Editing a minibinder against a SUKH-4 immunity protein

The starting design is a 92-residue minibinder that lays its first helix against a SUKH-4 immunity protein from Micromonosporaceae. All structures and binding effects described here are computed predictions, and none has been measured.

Target sequence: MWTLHRRDDGQTIADLVVTGGNFPWLDARVQPRDGLAEFRPLFAEQLRLLDGGSDAESWDRAYGAVRNAVTLRYPEGDEAPEFILHISGDAAWWRWNDEPTDQEDD

Starting binder sequence: SLRAKLQLAIDKVHRNSKKEHSPPEEVQAVKDKIYDFVEKEFNPEVKELFEKFLNSLKGAYVGALEELLEVIKEMKAKGAKSESIINIILLL

A model of the two together, with the target as the first chain:
Amino acid sequence: MWTLHRRDDGQTIADLVVTGGNFPWLDARVQPRDGLAEFRPLFAEQLRLLDGGSDAESWDRAYGAVRNAVTLRYPEGDEAPEFILHISGDAAWWRWNDEPTDQEDD
Amino acid sequence: SLRAKLQLAIDKVHRNSKKEHSPPEEVQAVKDKIYDFVEKEFNPEVKELFEKFLNSLKGAYVGALEELLEVIKEMKAKGAKSESIINIILLL
């Protein structure tokens, strides 16, 4: 089971129950925990920009805001080093990288 | 940036595949344009990644696929390499 965590303290804020997917995406049902509600406005803004046909720069900033606020963890518990994640209501979908391409991190 | 444009275009194709489906033959025609363009202008590895992505969708919106094709064309015109596209798809 994948999990979503608040970056500041590592608190688990949602369980993500995979229901399907298509490369490079996974789809899941969201089981919310305490703390998820705090981030729903960030996910709503990212999705609004996606659905609204916004420019790539605004979308990229919204994606960055989500990335700076939360971490995504594999079923084994490790963090995905890079991900693009959407949450809408009880649905989630994401794509991720499990191996960095360079060995120099910022 | 071209990276953000392609990431957004991929995200839109996936998002719209959950909402709205165009007629299958129209979808396939645009998929074939994408596959032909990337095979010719980039390489077969890029084509294989797009095939893996697009052929796994249960349906698609042709408008989103056409936008994706336009971004791919812009990337070629601006000198993007096959490795850049591969890295963007795999989020590397």

Binder helix 1 runs from the target's L50, A56 and W59 to its W25, D27 and W93. Helix 3 lies against target residues N22 to P24, while the binder's tail meets target R95 to N97. Each variant is made from the baseline, the best design so far.

What happens with Q to Y at position 7 and L to S at position 92? Predicted binding is essentially unchanged, and the starting design remains the baseline. In helix 1, Y7 keeps the glutamine's contact with target W59 and also reaches I84. At the binder's tip, S92 only grazes target N97, against which the leucine rested.

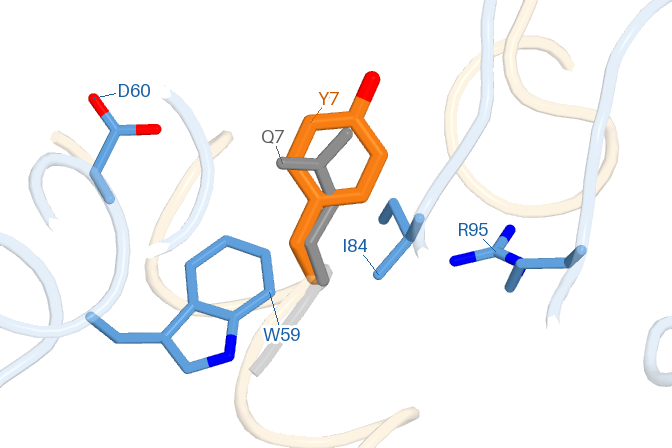
Q to Y at position 7, with the old side chain gray, the new one orange, and target W59, D60, I84 and R95 blue. Each close-up shows one of several predicted models, with close polar atoms joined by dashes; the description keeps to bonds found in a majority of the models.

How does H to Y at position 14 fare? It ranks higher and becomes the baseline. The histidine in helix 1 lies against target W25 and W93. Tyrosine keeps both contacts, reaches target N22 and hydrogen bonds to D27. Its longer, hydroxyl-tipped side chain probably suits a site where aromatic rings sit beside an acid.

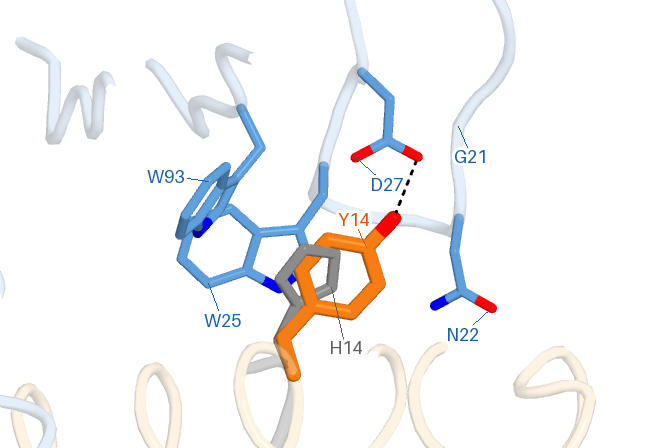
H to Y at position 14, with target N22, W25, D27 and W93.

What does D to E at position 11 do? Predicted binding is improved, and the edit is carried forward. Both acids in this helix 1 position touch target W25, L50 and W59, hydrogen bond to H86 and form a salt bridge with R95. Glutamate also reaches target I84, so its extra methylene may fill the site better while preserving the polar pairings.

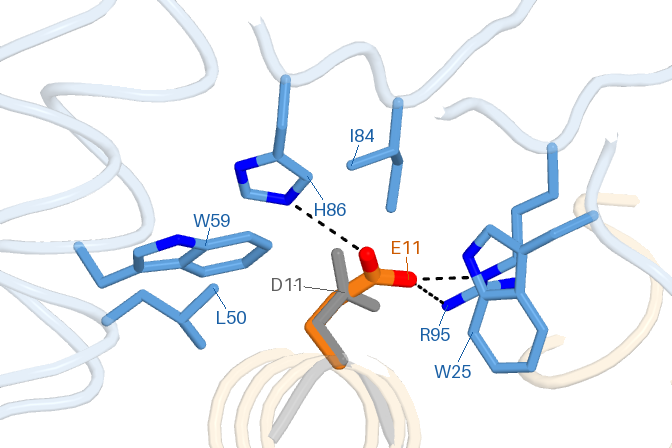
D to E at position 11, among target W25, W59, I84, H86 and R95.

What follows from Y to F at position 14 with L to M at position 90? The variant ranks far lower and is dropped. F14 still meets target N22, W25 and W93 but has no hydroxyl to bond with D27. In helix 5, M90 turns glancing contacts into packing against target F23 and a backbone hydrogen bond to N97. The missing hydroxyl is the likely cause, though the edits are not tested separately.

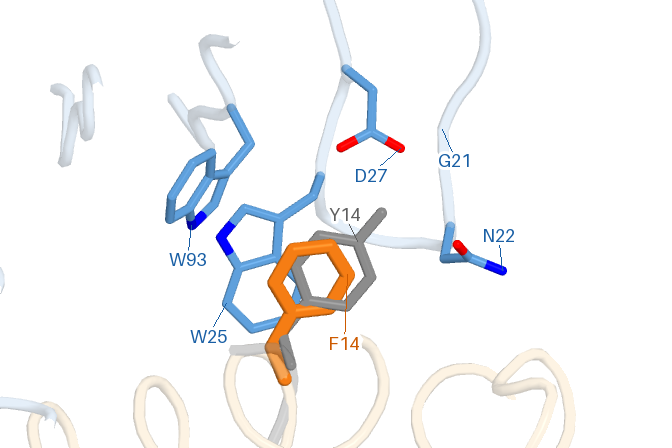
Y to F at position 14, beside target N22, W25, D27 and W93.

How does the binder respond to E to R at position 11 with Y to F at position 14? Predicted binding is greatly reduced, and the baseline stays. The binder cannot be placed reliably, so its new contacts are unknown. Plausibly, arginine puts a positive charge near target R95, the glutamate's former partner, while phenylalanine again forfeits the bond to target D27.

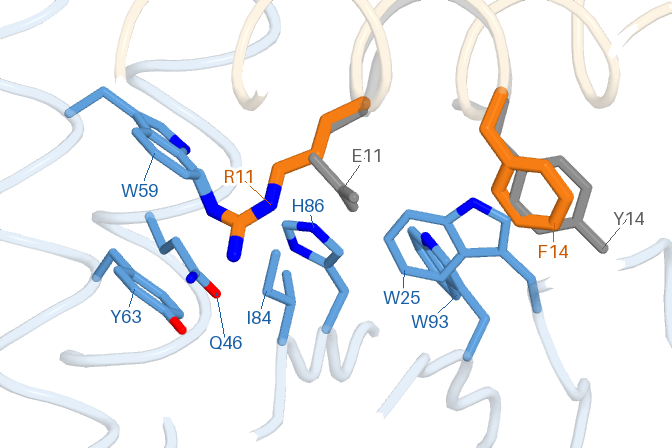
E to R at position 11 and Y to F at position 14, with target W25, W59, H86 and W93.

What about L to S at position 57 and L to Y at position 91? The variant ranks about level, and neither loop edit is kept. S57 gives up the leucine's packing and backbone hydrogen bond with target N22. Y91 leaves the target patch of E82, F83, I84, R95 and W96, but rests on N97, keeps the backbone bond there and adds one to T101. Gains may offset losses.

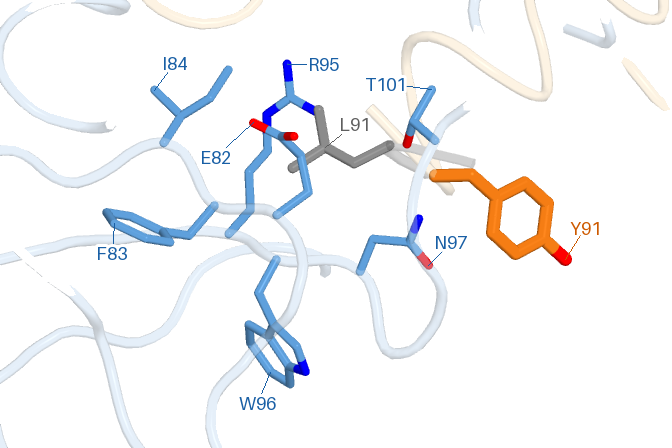
L to Y at position 91, with target E82, F83, I84, W96, N97 and T101.

Where do R to H at position 15 and K to W at position 18 leave the design? It ranks lower, so both helix 1 edits are discarded. R15 touches target L47, L50 and W93 and forms a salt bridge with D51, whereas H15 manages only the L50 contact and a hydrogen bond to D51. W18 leans on target D27 without the lysine's salt bridge. Removing positive charge opposite these acids probably explains the drop.

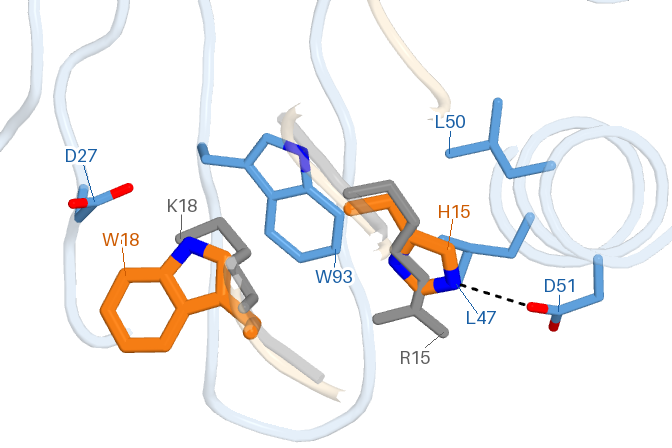
R to H at position 15 and K to W at position 18, with target D27, L47, L50, D51 and W93.

What is the effect of L to G at position 91? Predicted binding is reduced, and leucine stays. Glycine preserves the tail's backbone hydrogen bond to target N97 but has no side chain to cover E82, F83, I84, R95 and W96. Since the earlier tyrosine found alternative packing, this position seems to need a side chain large enough to engage the target somewhere.

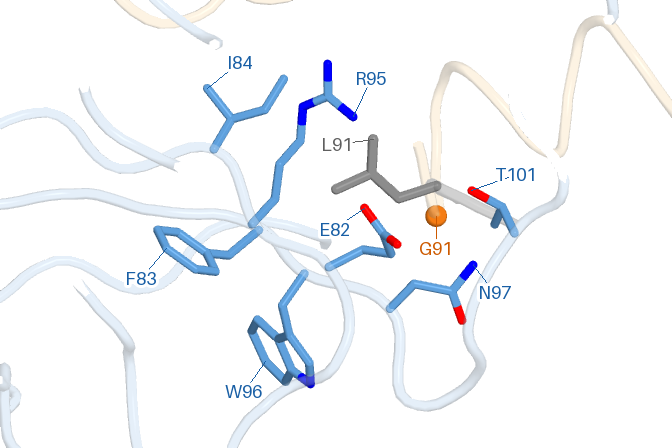
L to G at position 91, near target E82, F83, I84, R95, W96 and N97.

How do K to R at position 12 and F to M at position 53 compare with the baseline? Together they rank higher, and both are kept. In helix 1, R12 still touches target L50 and trades the lysine's hydrogen bond to the G53 backbone for bonds to the backbone of L49, L50 and G52, a natural role for arginine's branched tip. In helix 3, M53 retains target N22 and W25 and adds P24. Either edit could be responsible.

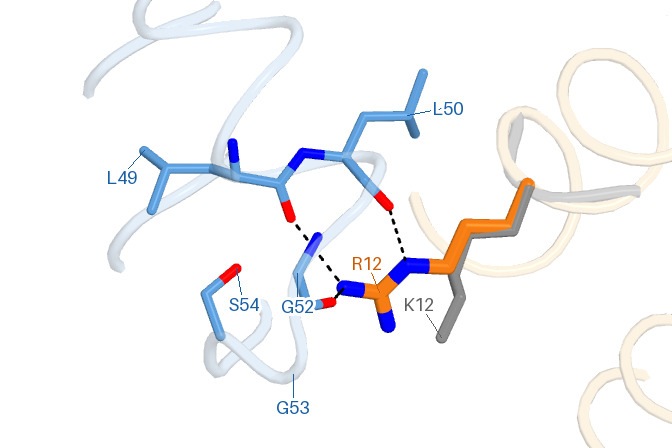
K to R at position 12, beside target L49, L50, G52, G53 and S54.

What comes of A to L at position 4 with L to M at position 8? Predicted binding is about the same, so the baseline holds. Both helix 1 residues extend their old contacts, L4 to target E57 and M8 to target G53 and S54. Binder R12, however, loses its bonds to target L49 and G52, which may cancel any benefit.

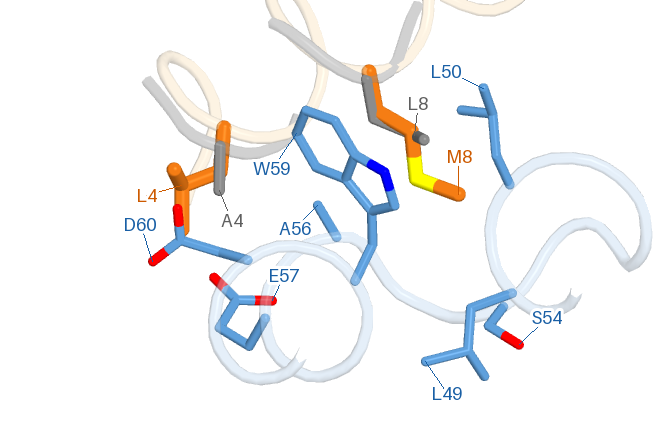
A to L at position 4 and L to M at position 8, with target L50, S54, A56, E57, W59 and D60.

What happens with I to F at position 89 and L to Q at position 92? Predicted binding is improved, making this variant the baseline. In helix 5, F89 keeps the isoleucine's backbone hydrogen bond to target R95 and now lies against F23 and P24, a nonpolar surface suited to an aromatic ring. Q92, like the leucine, hardly meets target N97. The contacts point toward F89, but its contribution is not isolated.

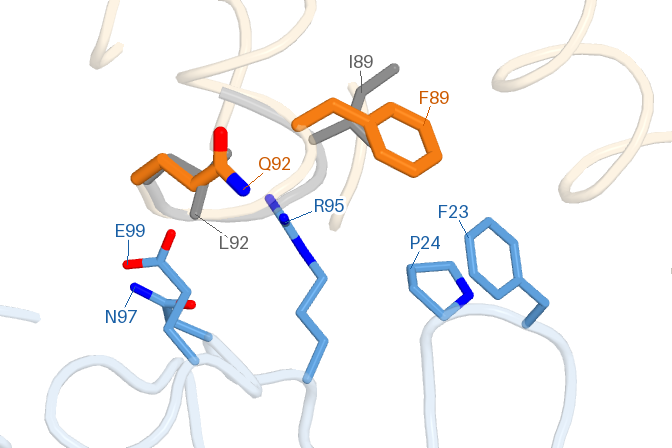
I to F at position 89 and L to Q at position 92, with target F23, P24, R95 and N97.

How does Y to L at position 14 turn out? It ranks far lower and is not kept. Leucine touches target P24 and W25 but loses N22, W93 and the hydrogen bond to D27, and the binder shifts on the target. As a lone edit, this suggests that the tyrosine's ring and hydroxyl help hold helix 1 in place.

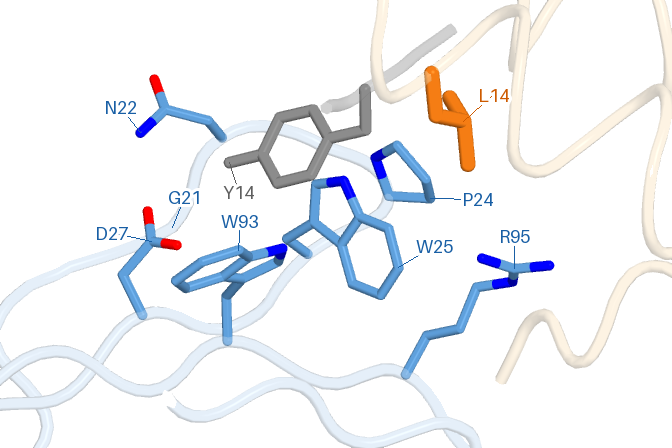
Y to L at position 14, among target N22, P24, W25, D27 and W93.

What do L to V at position 8 and F to L at position 89 do? Predicted binding is effectively unchanged, and neither is adopted. V8 keeps target A56 and W59 but loses L50. L89 keeps target F23 and the backbone bond to R95 but loses P24. Binder I88 regains its own backbone bond to target R95, perhaps compensating. A ring at position 89 appears optional.

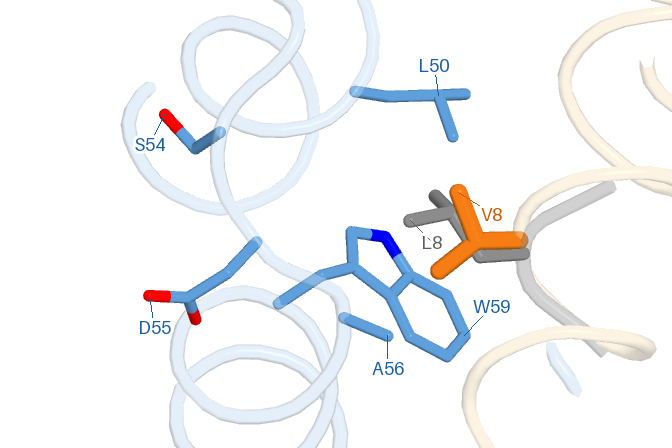
L to V at position 8, with target L50, A56 and W59.

What is the result of I to F at position 10 with R to E at position 12? The variant ranks about even with the baseline, which stays. In helix 1, F10 meets target W25 as isoleucine does. E12 still touches target L50 but loses the arginine's hydrogen bonds to the target backbone. The contacts do not clearly explain this tolerance, which cautions against crediting R12 alone for the earlier gain.

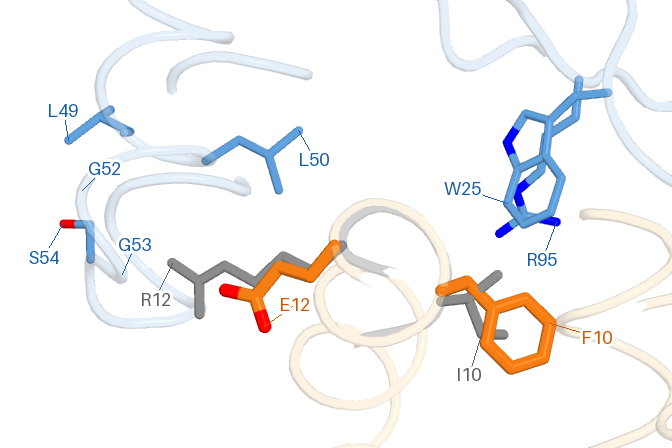
I to F at position 10 and R to E at position 12, with target W25, L49, L50 and G52.

How does S to N at position 1 affect the design? Predicted binding is about unchanged, and serine is retained. Either residue at the binder's opening loop makes a backbone hydrogen bond to target E57, so the side chain probably matters little.

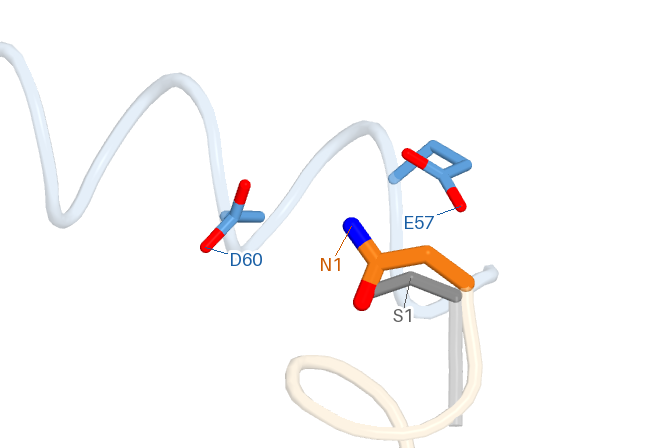
S to N at position 1, near target E57 and D60.

What about L to F at position 8? It ranks roughly level, and leucine remains. The ring keeps target L50, A56 and W59 and adds G53 and D55, but binder A4 and K5 lose touch with target A56. Extra bulk seems only to redistribute contacts along this end of helix 1.

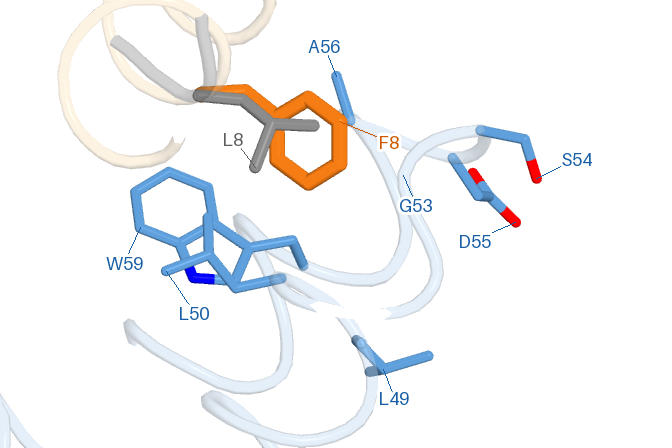
L to F at position 8, with target L50, G53, D55, A56 and W59.

The best design overall ranks far higher than the start and has a confidently predicted interface. It carries D to E at position 11, K to R at position 12, H to Y at position 14, F to M at position 53, I to F at position 89 and L to Q at position 92.

Final binder sequence: SLRAKLQLAIERVYRNSKKEHSPPEEVQAVKDKIYDFVEKEFNPEVKELFEKMLNSLKGAYVGALEELLEVIKEMKAKGAKSESIINIFLLQ

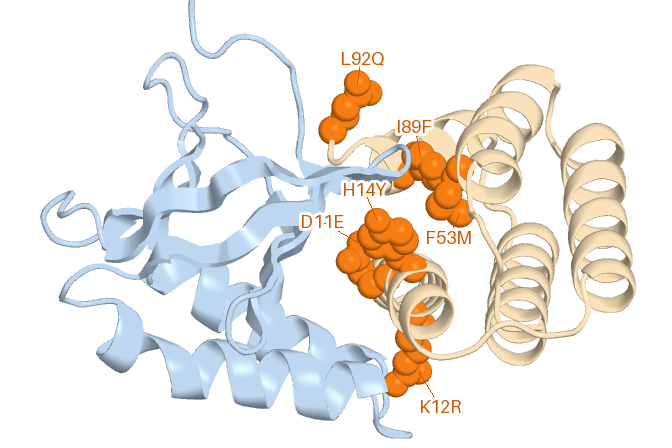
The whole final complex, with the target pale blue, the binder pale orange and side chains that differ from the start as orange spheres.

Against this target, the predictions favor a binder anchored by helix 1. Position 14 does best as tyrosine, lying against target W25 and W93 while bonding to D27. Position 11 favors glutamate, paired with target H86 and R95. Positive side chains at positions 15 and 18 appear to suit target D51 and D27. Toward the tail, the predictions favor a nonpolar residue at position 89 against target F23, and a substantial side chain such as leucine at position 91. Binder R12 and M53 help as a pair, although arginine does not seem essential.

The changes to avoid, by these predictions, are replacing binder Y14, stripping the side chain from position 91, removing the charges at positions 15 and 18 together and, probably, reversing the charge at position 11. Variants with larger side chains at positions 1, 4, 7, 8 and 10 rank about level, so added bulk or contact does not by itself improve predicted binding.